Designing an antibody against a Veillonella DUF370 protein

The target was a DUF370 domain-containing protein from Veillonella, possibly just one domain of it. The site combined a largely hydrophobic patch of strands and loops with the helices beside it. The binder was an antibody Fv, numbered here sequentially along each chain. All structures and binding outcomes were computed, with no laboratory measurement behind them.

Target sequence: MYLDVGFGYKLAVNEIYALLPINILSVKNLALEKRKQGKMIRATKGRKGRSLLLLKNGMVCVSAYTTDEIVNNIHELNIVNRNGGKLDDE

Starting antibody: VH: QVHLVQSGAEVKEPGSSVTVSCKASGGSFSKSVFSWVRQAPGQGLEWMGGIMPPFDYPTSAQRFQGRVTFTADESTTTVYMDLSSLRSDDTAVYYCARSPFVDDELTGLPRPSGMDSWGQGTLVTVSS VL: EIVMTQSPATLSLSSGERATLSCRASRSVSKYLAWYQQKPGQAPRLLIYDASKRATGFSARFAGSGSGTEFTLTISSLQSEDSAIYYCQQYNPYLLWTFGQGTKVEIK

Predicted starting complex, target first:
Amino acid sequence: MYLDVGFGYKLAVNEIYALLPINILSVKNLALEKRKQGKMIRATKGRKGRSLLLLKNGMVCVSAYTTDEIVNNIHELNIVNRNGGKLDDE
Amino acid sequence: QVHLVQSGAEVKEPGSSVTVSCKASGGSFSKSVFSWVRQAPGQGLEWMGGIMPPFDYPTSAQRFQGRVTFTADESTTTVYMDLSSLRSDDTAVYYCARSPFVDDELTGLPRPSGMDSWGQGTLVTVSS
Amino acid sequence: EIVMTQSPATLSLSSGERATLSCRASRSVSKYLAWYQQKPGQAPRLLIYDASKRATGFSARFAGSGSGTEFTLTISSLQSEDSAIYYCQQYNPYLLWTFGQGTKVEIK
Repeated sequence: MYLDVGFGYKLAVNEIYALLPINILSVKNLALEKRKQGKMIRATKGRKGRSLLLLKNGMVCVSAYTTDEIVNNIHELNIVNRNGGKLDDE
Repeated sequence: QVHLVQSGAEVKEPGSSVTVSCKASGGSFSKSVFSWVRQAPGQGLEWMGGIMPPFDYPTSAQRFQGRVTFTADESTTTVYMDLSSLRSDDTAVYYCARSPFVDDELTGLPRPSGMDSWGQGTLVTVSS
Repeated sequence: EIVMTQSPATLSLSSGERATLSCRASRSVSKYLAWYQQKPGQAPRLLIYDASKRATGFSARFAGSGSGTEFTLTISSLQSEDSAIYYCQQYNPYLLWTFGQGTKVEIK
């Protein structure tokens, strides 16, 4: 099951350890340190990073989606999986 | 069941620093968030911040940024709080507390739950 | 940051009465809300988590409810050992965590 994190980047949901808002200073510092270490996937295509996904392998992914948008995308993905790959129609 | 044991009481001079330790036993150290919560005499609880040990990811409340450092030592299952530039209004009991990770029913992602284990507290007195 | 506001500041009741404690968040915290009981000279104890789930060691007299911005702790038949200060705390995984200022429950 794969999550859209923007600009064609997709992550396996089972590889996500945590979702963090990048507007918190400690999250910004984490992103900076991971970038220095070459352990950052930048899924922003030049847009402002809004969230950070902490991966089980120790890498991070920075997304231009907010944490609310990522949560909504997970919710939509779960609906699709429950409906056998179809979205609910009204 | 996780048990948390903290280092002993401290008396400090203004402008100095203090380190409080918190040793965890009886549970998963790596599947936890460890928080520090302080309580000044006669006052309420104040979350100072915490750490997720597997990722060495500390977070602090805004009012303590620049003065507090959280660290973890997995080999001893111990977390530490270092508070610098002490002043008299830092006199308080300092608690460590542990939150387990759980699967979030809303998202399916791991997230912390409530603080289900607390240390005994460490009184830090900053002389006036 | 999210401000958690508890009311009343003090709740003074007779044994056997129903206690109702309120906790309000300045913005939605979804279900990520805990209640703690703290007796004099002791560390806090987790009482309720995820708004409505009761922690081990507390009787069914304690019940939590609410979501979003409005939360309630109810003690259905107040007993002398329930005299304590009760704190709510939000732990939304995407926010910095905050406590309410506490509600003191006293037995007359």

In the starting model, heavy-chain Phe55, Phe101 and Pro110 gathered around target Tyr17. Heavy-chain Tyr57 lay against target Leu20, Ser26, Val27 and Leu30, while heavy-chain Leu109 reached target Ile16 and Ile74. The light chain contributed Tyr94 and Leu96. Each step altered the current lead, meaning the best design so far, and was compared with it.

The first step put phenylalanine in place of heavy-chain Pro54 in CDR-H2 and glutamine in place of heavy-chain Pro110 in CDR-H3. Predicted binding was stronger, and both were kept. Pro54 had only grazed target Tyr17, whereas Phe54 rested on target Gly58, where the absence of a side chain leaves room for a ring. Gln110 stayed against Tyr17 and added a hydrogen bond between their backbones, plausibly because glutamine has the amide hydrogen that proline lacks. Heavy-chain Lys31 also settled against Tyr17. Either substitution could have driven the gain.

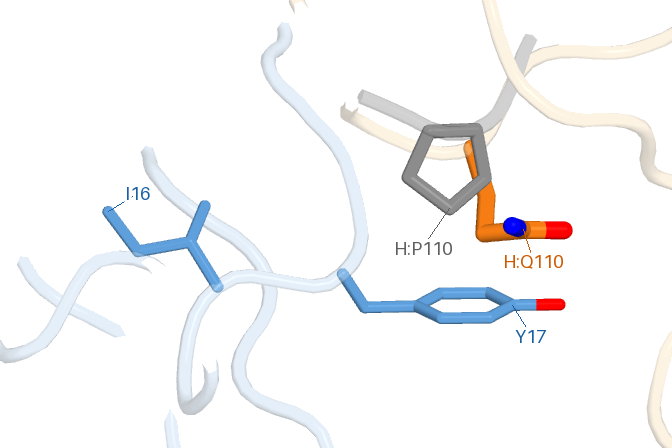
Glutamine in place of heavy-chain Pro110 near target Ile16 and Tyr17, with the old side chain gray, the new one orange and the target blue. These views use one predicted model apiece and draw its polar contacts as dashes; the text follows the consensus of the predictions, so the two can differ.

Next came leucine in place of heavy-chain Pro58, in CDR-H2, and isoleucine in place of heavy-chain Gln110. This pair was predicted to bind worse. Pro58 had only brushed target Ser26, while Gln110 had held Tyr17. The variant could not be placed reliably on the target, so its contacts offered no explanation.

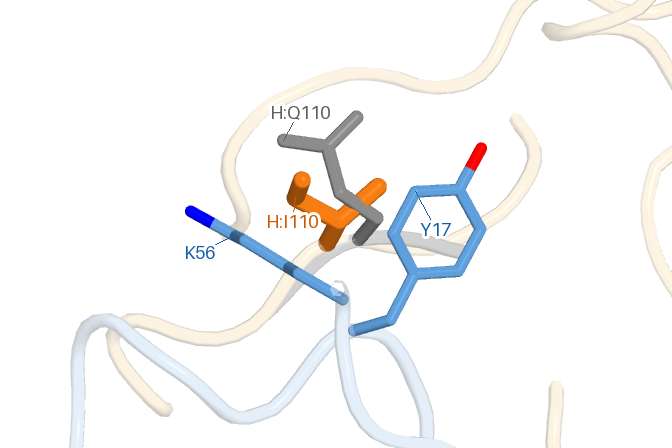
Isoleucine in place of heavy-chain Gln110, with target Tyr17 and Lys56.

Within CDR-H3, tryptophan in place of heavy-chain Phe101 was combined with glutamine in place of heavy-chain Leu109. Predicted affinity was far lower, and again no dependable pose emerged. Phe101 had touched target Tyr17, and Leu109 had sat among target Ile16, Ala18 and Ile74. A polar amide would probably suit those greasy neighbors poorly, though the bulkier tryptophan might also have contributed.

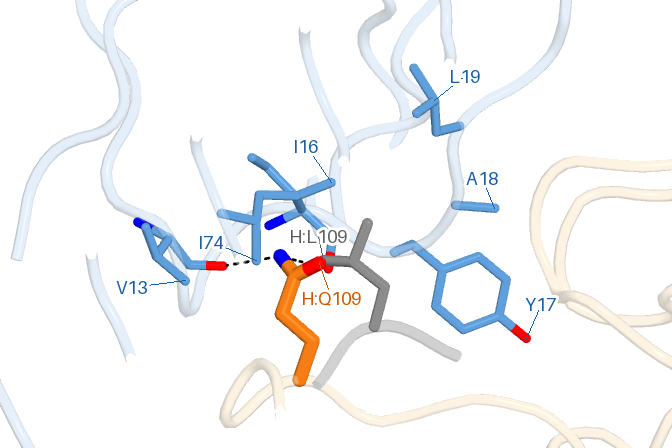
Glutamine in place of heavy-chain Leu109, with target residues including Ile16, Ala18 and Ile74.

The following step tried methionine in place of heavy-chain Phe101 on its own. The predicted effect was strongly positive, and this became the current lead. Both side chains lay against target Tyr17, so the contacts did not explain the gain. Flexible methionine may simply have fitted beside the tyrosine more comfortably than phenylalanine did.

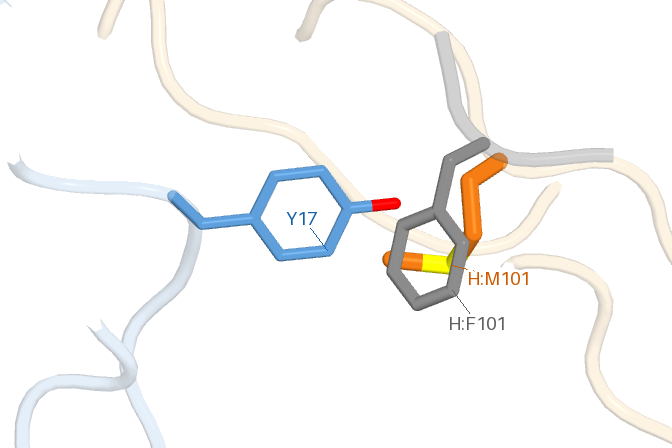
Methionine in place of heavy-chain Phe101, beside target Tyr17.

In CDR-H2, isoleucine in place of heavy-chain Phe55 was paired with asparagine in place of heavy-chain Tyr57. Predicted binding was about the same, and neither was adopted. Ile55 retained target Leu54 but exchanged Tyr17 and Gly58 for Leu30. Asn57 gave up the tyrosine's broad packing and hydrogen-bonded to target Ser26. New contacts elsewhere, including heavy-chain Phe54 against target Leu54, may have offset the losses.

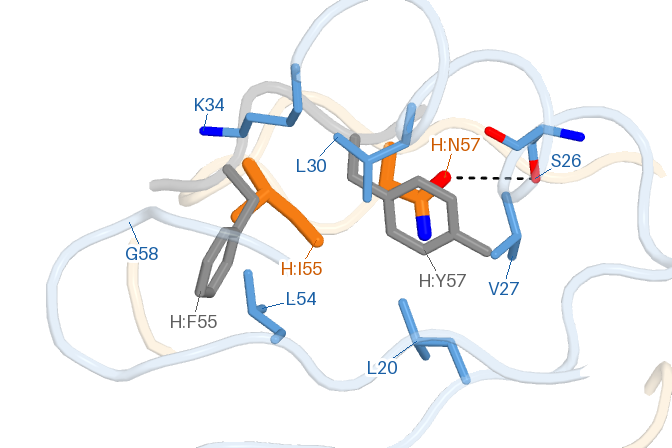
Isoleucine in place of heavy-chain Phe55 and asparagine in place of heavy-chain Tyr57, with target Ser26, Leu30, Leu54 and their neighbors.

Another step restored proline in place of heavy-chain Phe54 and put isoleucine in place of heavy-chain Gln110. The design was predicted to bind far worse. The substitutions removed the ring that had covered target Gly58 and altered the residue bonded to Tyr17, but the resulting pose was too uncertain to show what took over.

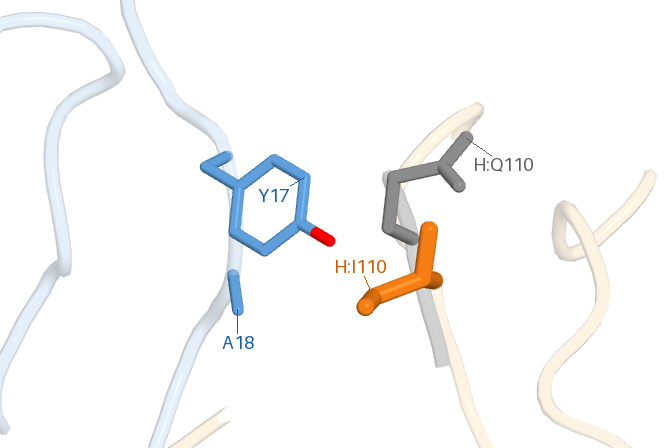
Isoleucine in place of heavy-chain Gln110, with target Tyr17 and Ala18.

Isoleucine in place of heavy-chain Gln110 was then tested with proline in place of light-chain Leu96, in CDR-L3. Predicted affinity fell sharply. Ile110 lost the backbone bond to target Tyr17 and only skimmed that region, while Pro96 made no lasting contact where leucine had met target Ile24. Heavy-chain Lys31 also left Tyr17. Isoleucine branches close to the backbone and may have disturbed the pairing there. It had now appeared in three designs with weaker predicted binding, although never alone.

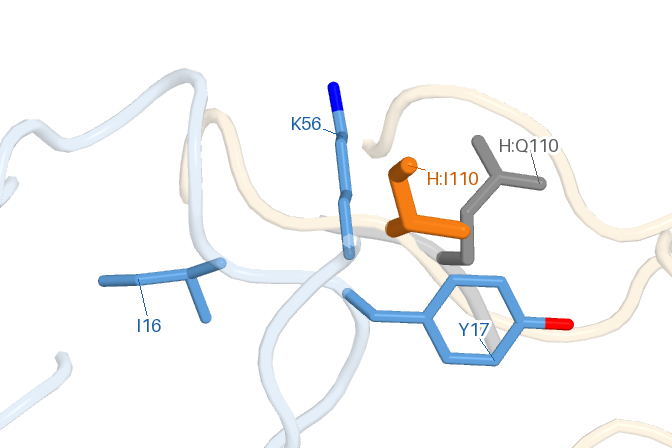
Isoleucine in place of heavy-chain Gln110, with target Ile16, Tyr17 and Lys56.

Tryptophan in place of heavy-chain Phe55 came together with isoleucine in place of heavy-chain Pro58. The pair was expected to enhance affinity and was carried forward. Trp55 preserved the packing against target Tyr17, Leu54 and Gly58 and added a hydrogen bond to the backbone of target Leu55, which an indole NH can supply and a phenyl ring cannot. Heavy-chain Phe54 also reached target Asn57. Ile58, like proline, hardly met target Ser26. Tryptophan seemed the likelier contributor, but removing proline could also have changed the loop.

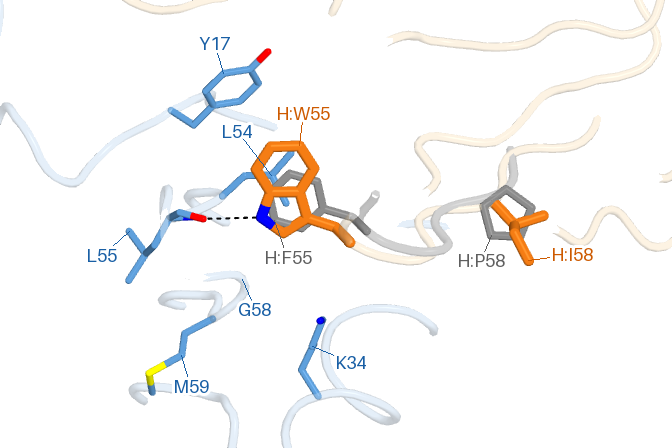
Tryptophan in place of heavy-chain Phe55 and isoleucine in place of heavy-chain Pro58, with target Tyr17, Leu54, Leu55 and Gly58 among the residues drawn.

With tryptophan in place of heavy-chain Met101, predicted affinity was essentially unchanged, so methionine stayed. The larger ring reached target Ala18 as well as Tyr17, while heavy-chain Met52 lost touch with target Leu54. Size alone therefore could not explain methionine's advantage over phenylalanine. The result also cast suspicion on Gln109 in the earlier pairing with Trp101, although the lead had changed since then.

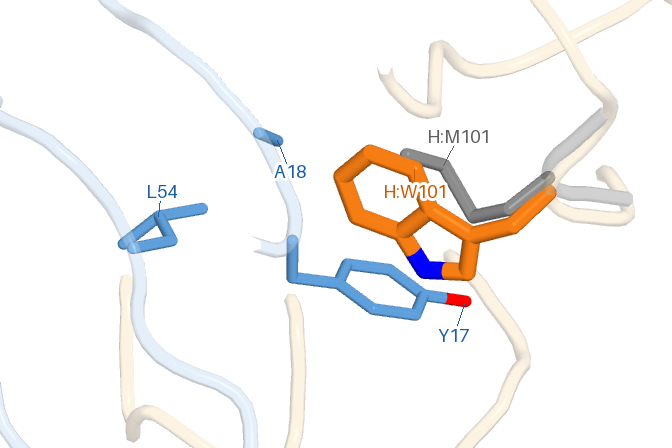
Tryptophan in place of heavy-chain Met101, with target Tyr17, Ala18 and Leu54.

Valine in place of heavy-chain Tyr57 was joined by methionine in place of light-chain Pro93, in CDR-L3. The predicted effect was strongly negative. Val57 touched target Leu30 and Leu54 but no longer covered Leu20, Ser26 or Val27. Position 93 stayed at the fringe, near target Leu20. Lost tyrosine packing was a plausible cause, with valine unable to form the hydrogen bond that asparagine had, but the light-chain substitution might have strained its own loop.

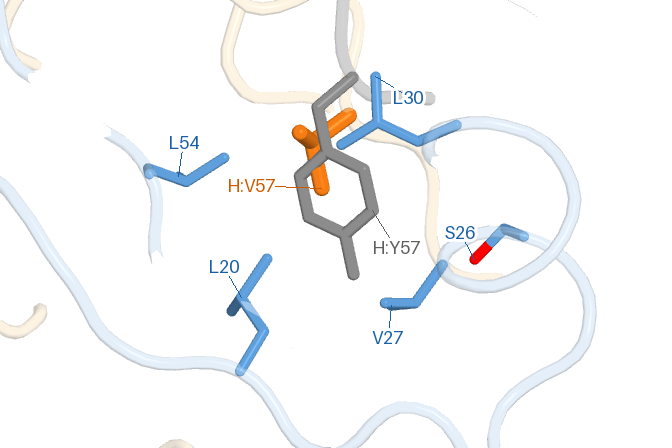
Valine in place of heavy-chain Tyr57, with target Leu20, Ser26, Val27, Leu30 and Leu54.

Valine in place of heavy-chain Ile58 and threonine in place of light-chain Tyr94 left predicted binding much as it was, and the lead stood. Position 58 remained marginal to target Ser26. The shorter Thr94 kept target Pro21 but let go of Leu19 and Thr67, while heavy-chain Tyr57 gained a hydrogen bond to Ser26. Either the lost contacts mattered little or the other changes compensated.

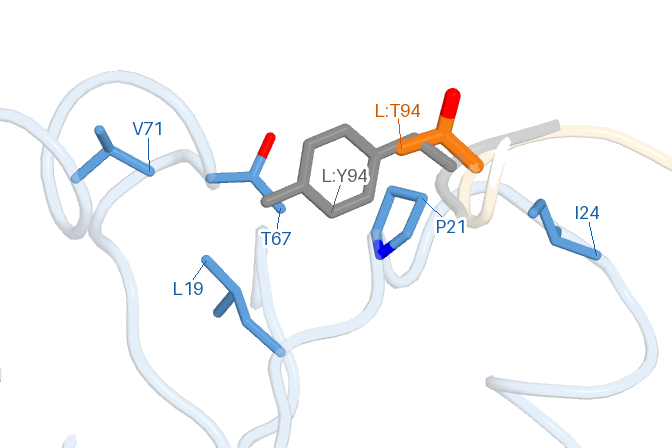
Threonine in place of light-chain Tyr94, with target residues including Leu19, Pro21 and Thr67.

Phenylalanine in place of heavy-chain Ile58, tried alone, was expected to reduce affinity. Neither side chain did more than graze target Ser26, and heavy-chain Tyr57 and Thr59 actually gained hydrogen bonds to that serine, with Thr59 giving up its packing there. These contacts did not account for the decline. The ring may have fitted poorly within the antibody itself.

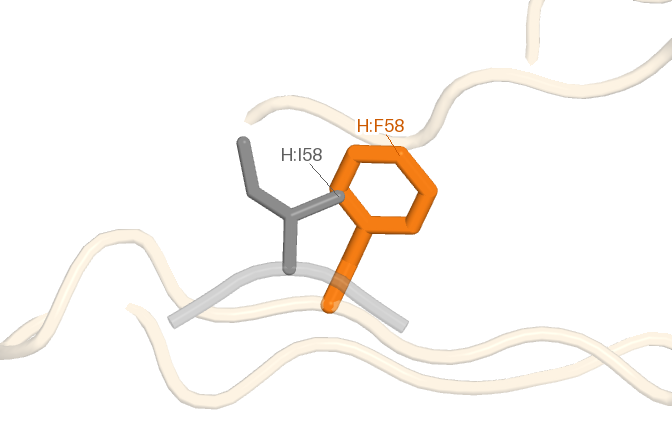
Phenylalanine in place of heavy-chain Ile58, with no target residue near enough to draw.

Back in CDR-H3, arginine in place of heavy-chain Leu106 accompanied histidine in place of heavy-chain Gln110. Predicted affinity was higher, and both entered the current lead. Arg106 retained a hydrogen bond from its backbone to target His75 and added packing on Val71, presumably through its long aliphatic stem. His110 preserved the packing and backbone pairing with target Tyr17, and its ring added a hydrogen bond to that residue's backbone. Heavy-chain Tyr57 also bonded to target Ser26. The two substitutions' contributions could not be separated.

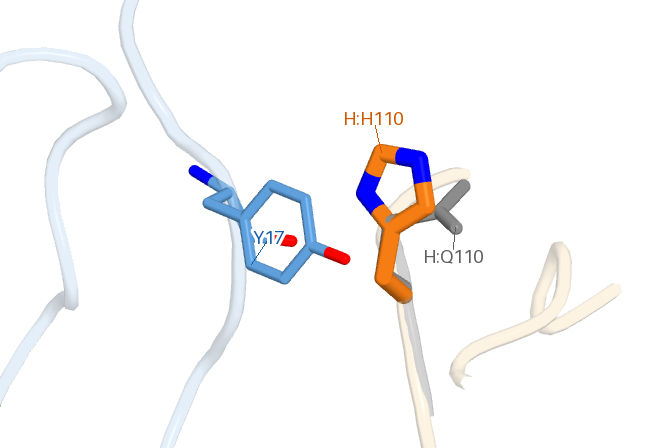
Histidine in place of heavy-chain Gln110, beside target Tyr17.

With serine in place of heavy-chain Lys31, in CDR-H1, and methionine in place of heavy-chain Leu109, predicted binding was weaker. The short serine scarcely reached target Tyr17, against which lysine had packed. Met109 kept target Ile16, Ala18 and Ile74 and added Leu19. The loss at Tyr17 was the visible cost, although methionine may also have fitted less snugly.

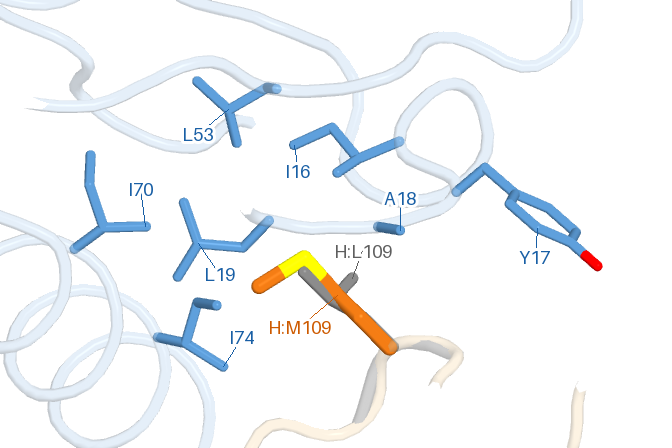
Methionine in place of heavy-chain Leu109, with target residues including Ile16, Ala18, Leu19 and Ile74.

Histidine in place of heavy-chain Lys31 plus asparagine in place of heavy-chain Tyr57 gave a design predicted to bind worse. His31 still lay against target Tyr17, but Asn57 retained only Leu30, losing Leu20, Val27 and Ser26. Unlike in its earlier, neutral appearance beside Ile55, the asparagine made no hydrogen bond to Ser26. That difference may have mattered, though histidine could have shared the blame.

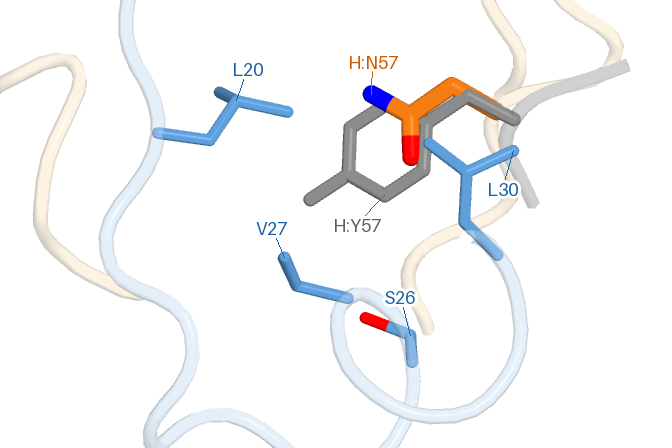
Asparagine in place of heavy-chain Tyr57, with target Leu20, Ser26, Val27 and Leu30.

The best design overall carried heavy-chain Phe54, Trp55, Ile58, Met101, Arg106 and His110, with the light chain unchanged. It was predicted to bind far better than the start, and its interface was modelled with confidence.

Final antibody: VH: QVHLVQSGAEVKEPGSSVTVSCKASGGSFSKSVFSWVRQAPGQGLEWMGGIMPFWDYITSAQRFQGRVTFTADESTTTVYMDLSSLRSDDTAVYYCARSPMVDDERTGLHRPSGMDSWGQGTLVTVSS VL: EIVMTQSPATLSLSSGERATLSCRASRSVSKYLAWYQQKPGQAPRLLIYDASKRATGFSARFAGSGSGTEFTLTISSLQSEDSAIYYCQQYNPYLLWTFGQGTKVEIK

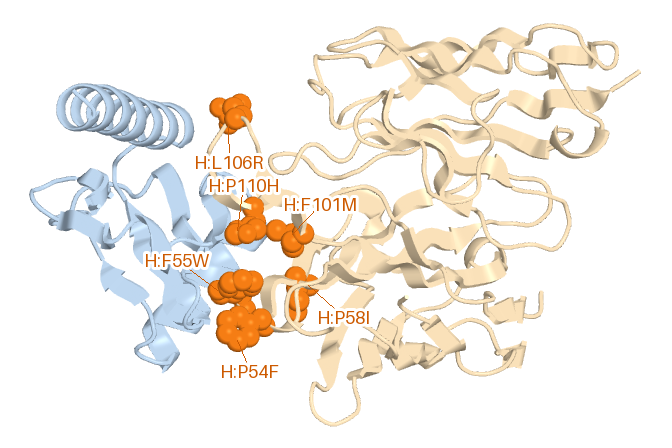
The final complex, with the target pale blue, the antibody pale orange and the side chains that differ from the start shown as orange spheres.

The predictions favored a binder that surrounded target Tyr17, using heavy-chain Lys31, Trp55, Met101 and His110. Methionine at 101 was the one isolated gain, with tryptophan a comparable alternative, and the favored designs had polar residues at 110 that paired with the target's backbone. In the heavy chain they also favored aromatics at 54 and 55 over target Gly58 and Leu54, tyrosine at 57 across the patch from Leu20 to Leu30, leucine at 109 against Ile16, Ala18 and Ile74, and arginine at 106 beside Val71. Light-chain position 94 appeared more forgiving. The clearest heavy-chain choices to avoid were phenylalanine at 58 and 101. On the weaker evidence of paired substitutions, the predictions also argued against isoleucine at 110, glutamine at 109, serine at 31 and small side chains at 57 that left the target's Ser26 unengaged.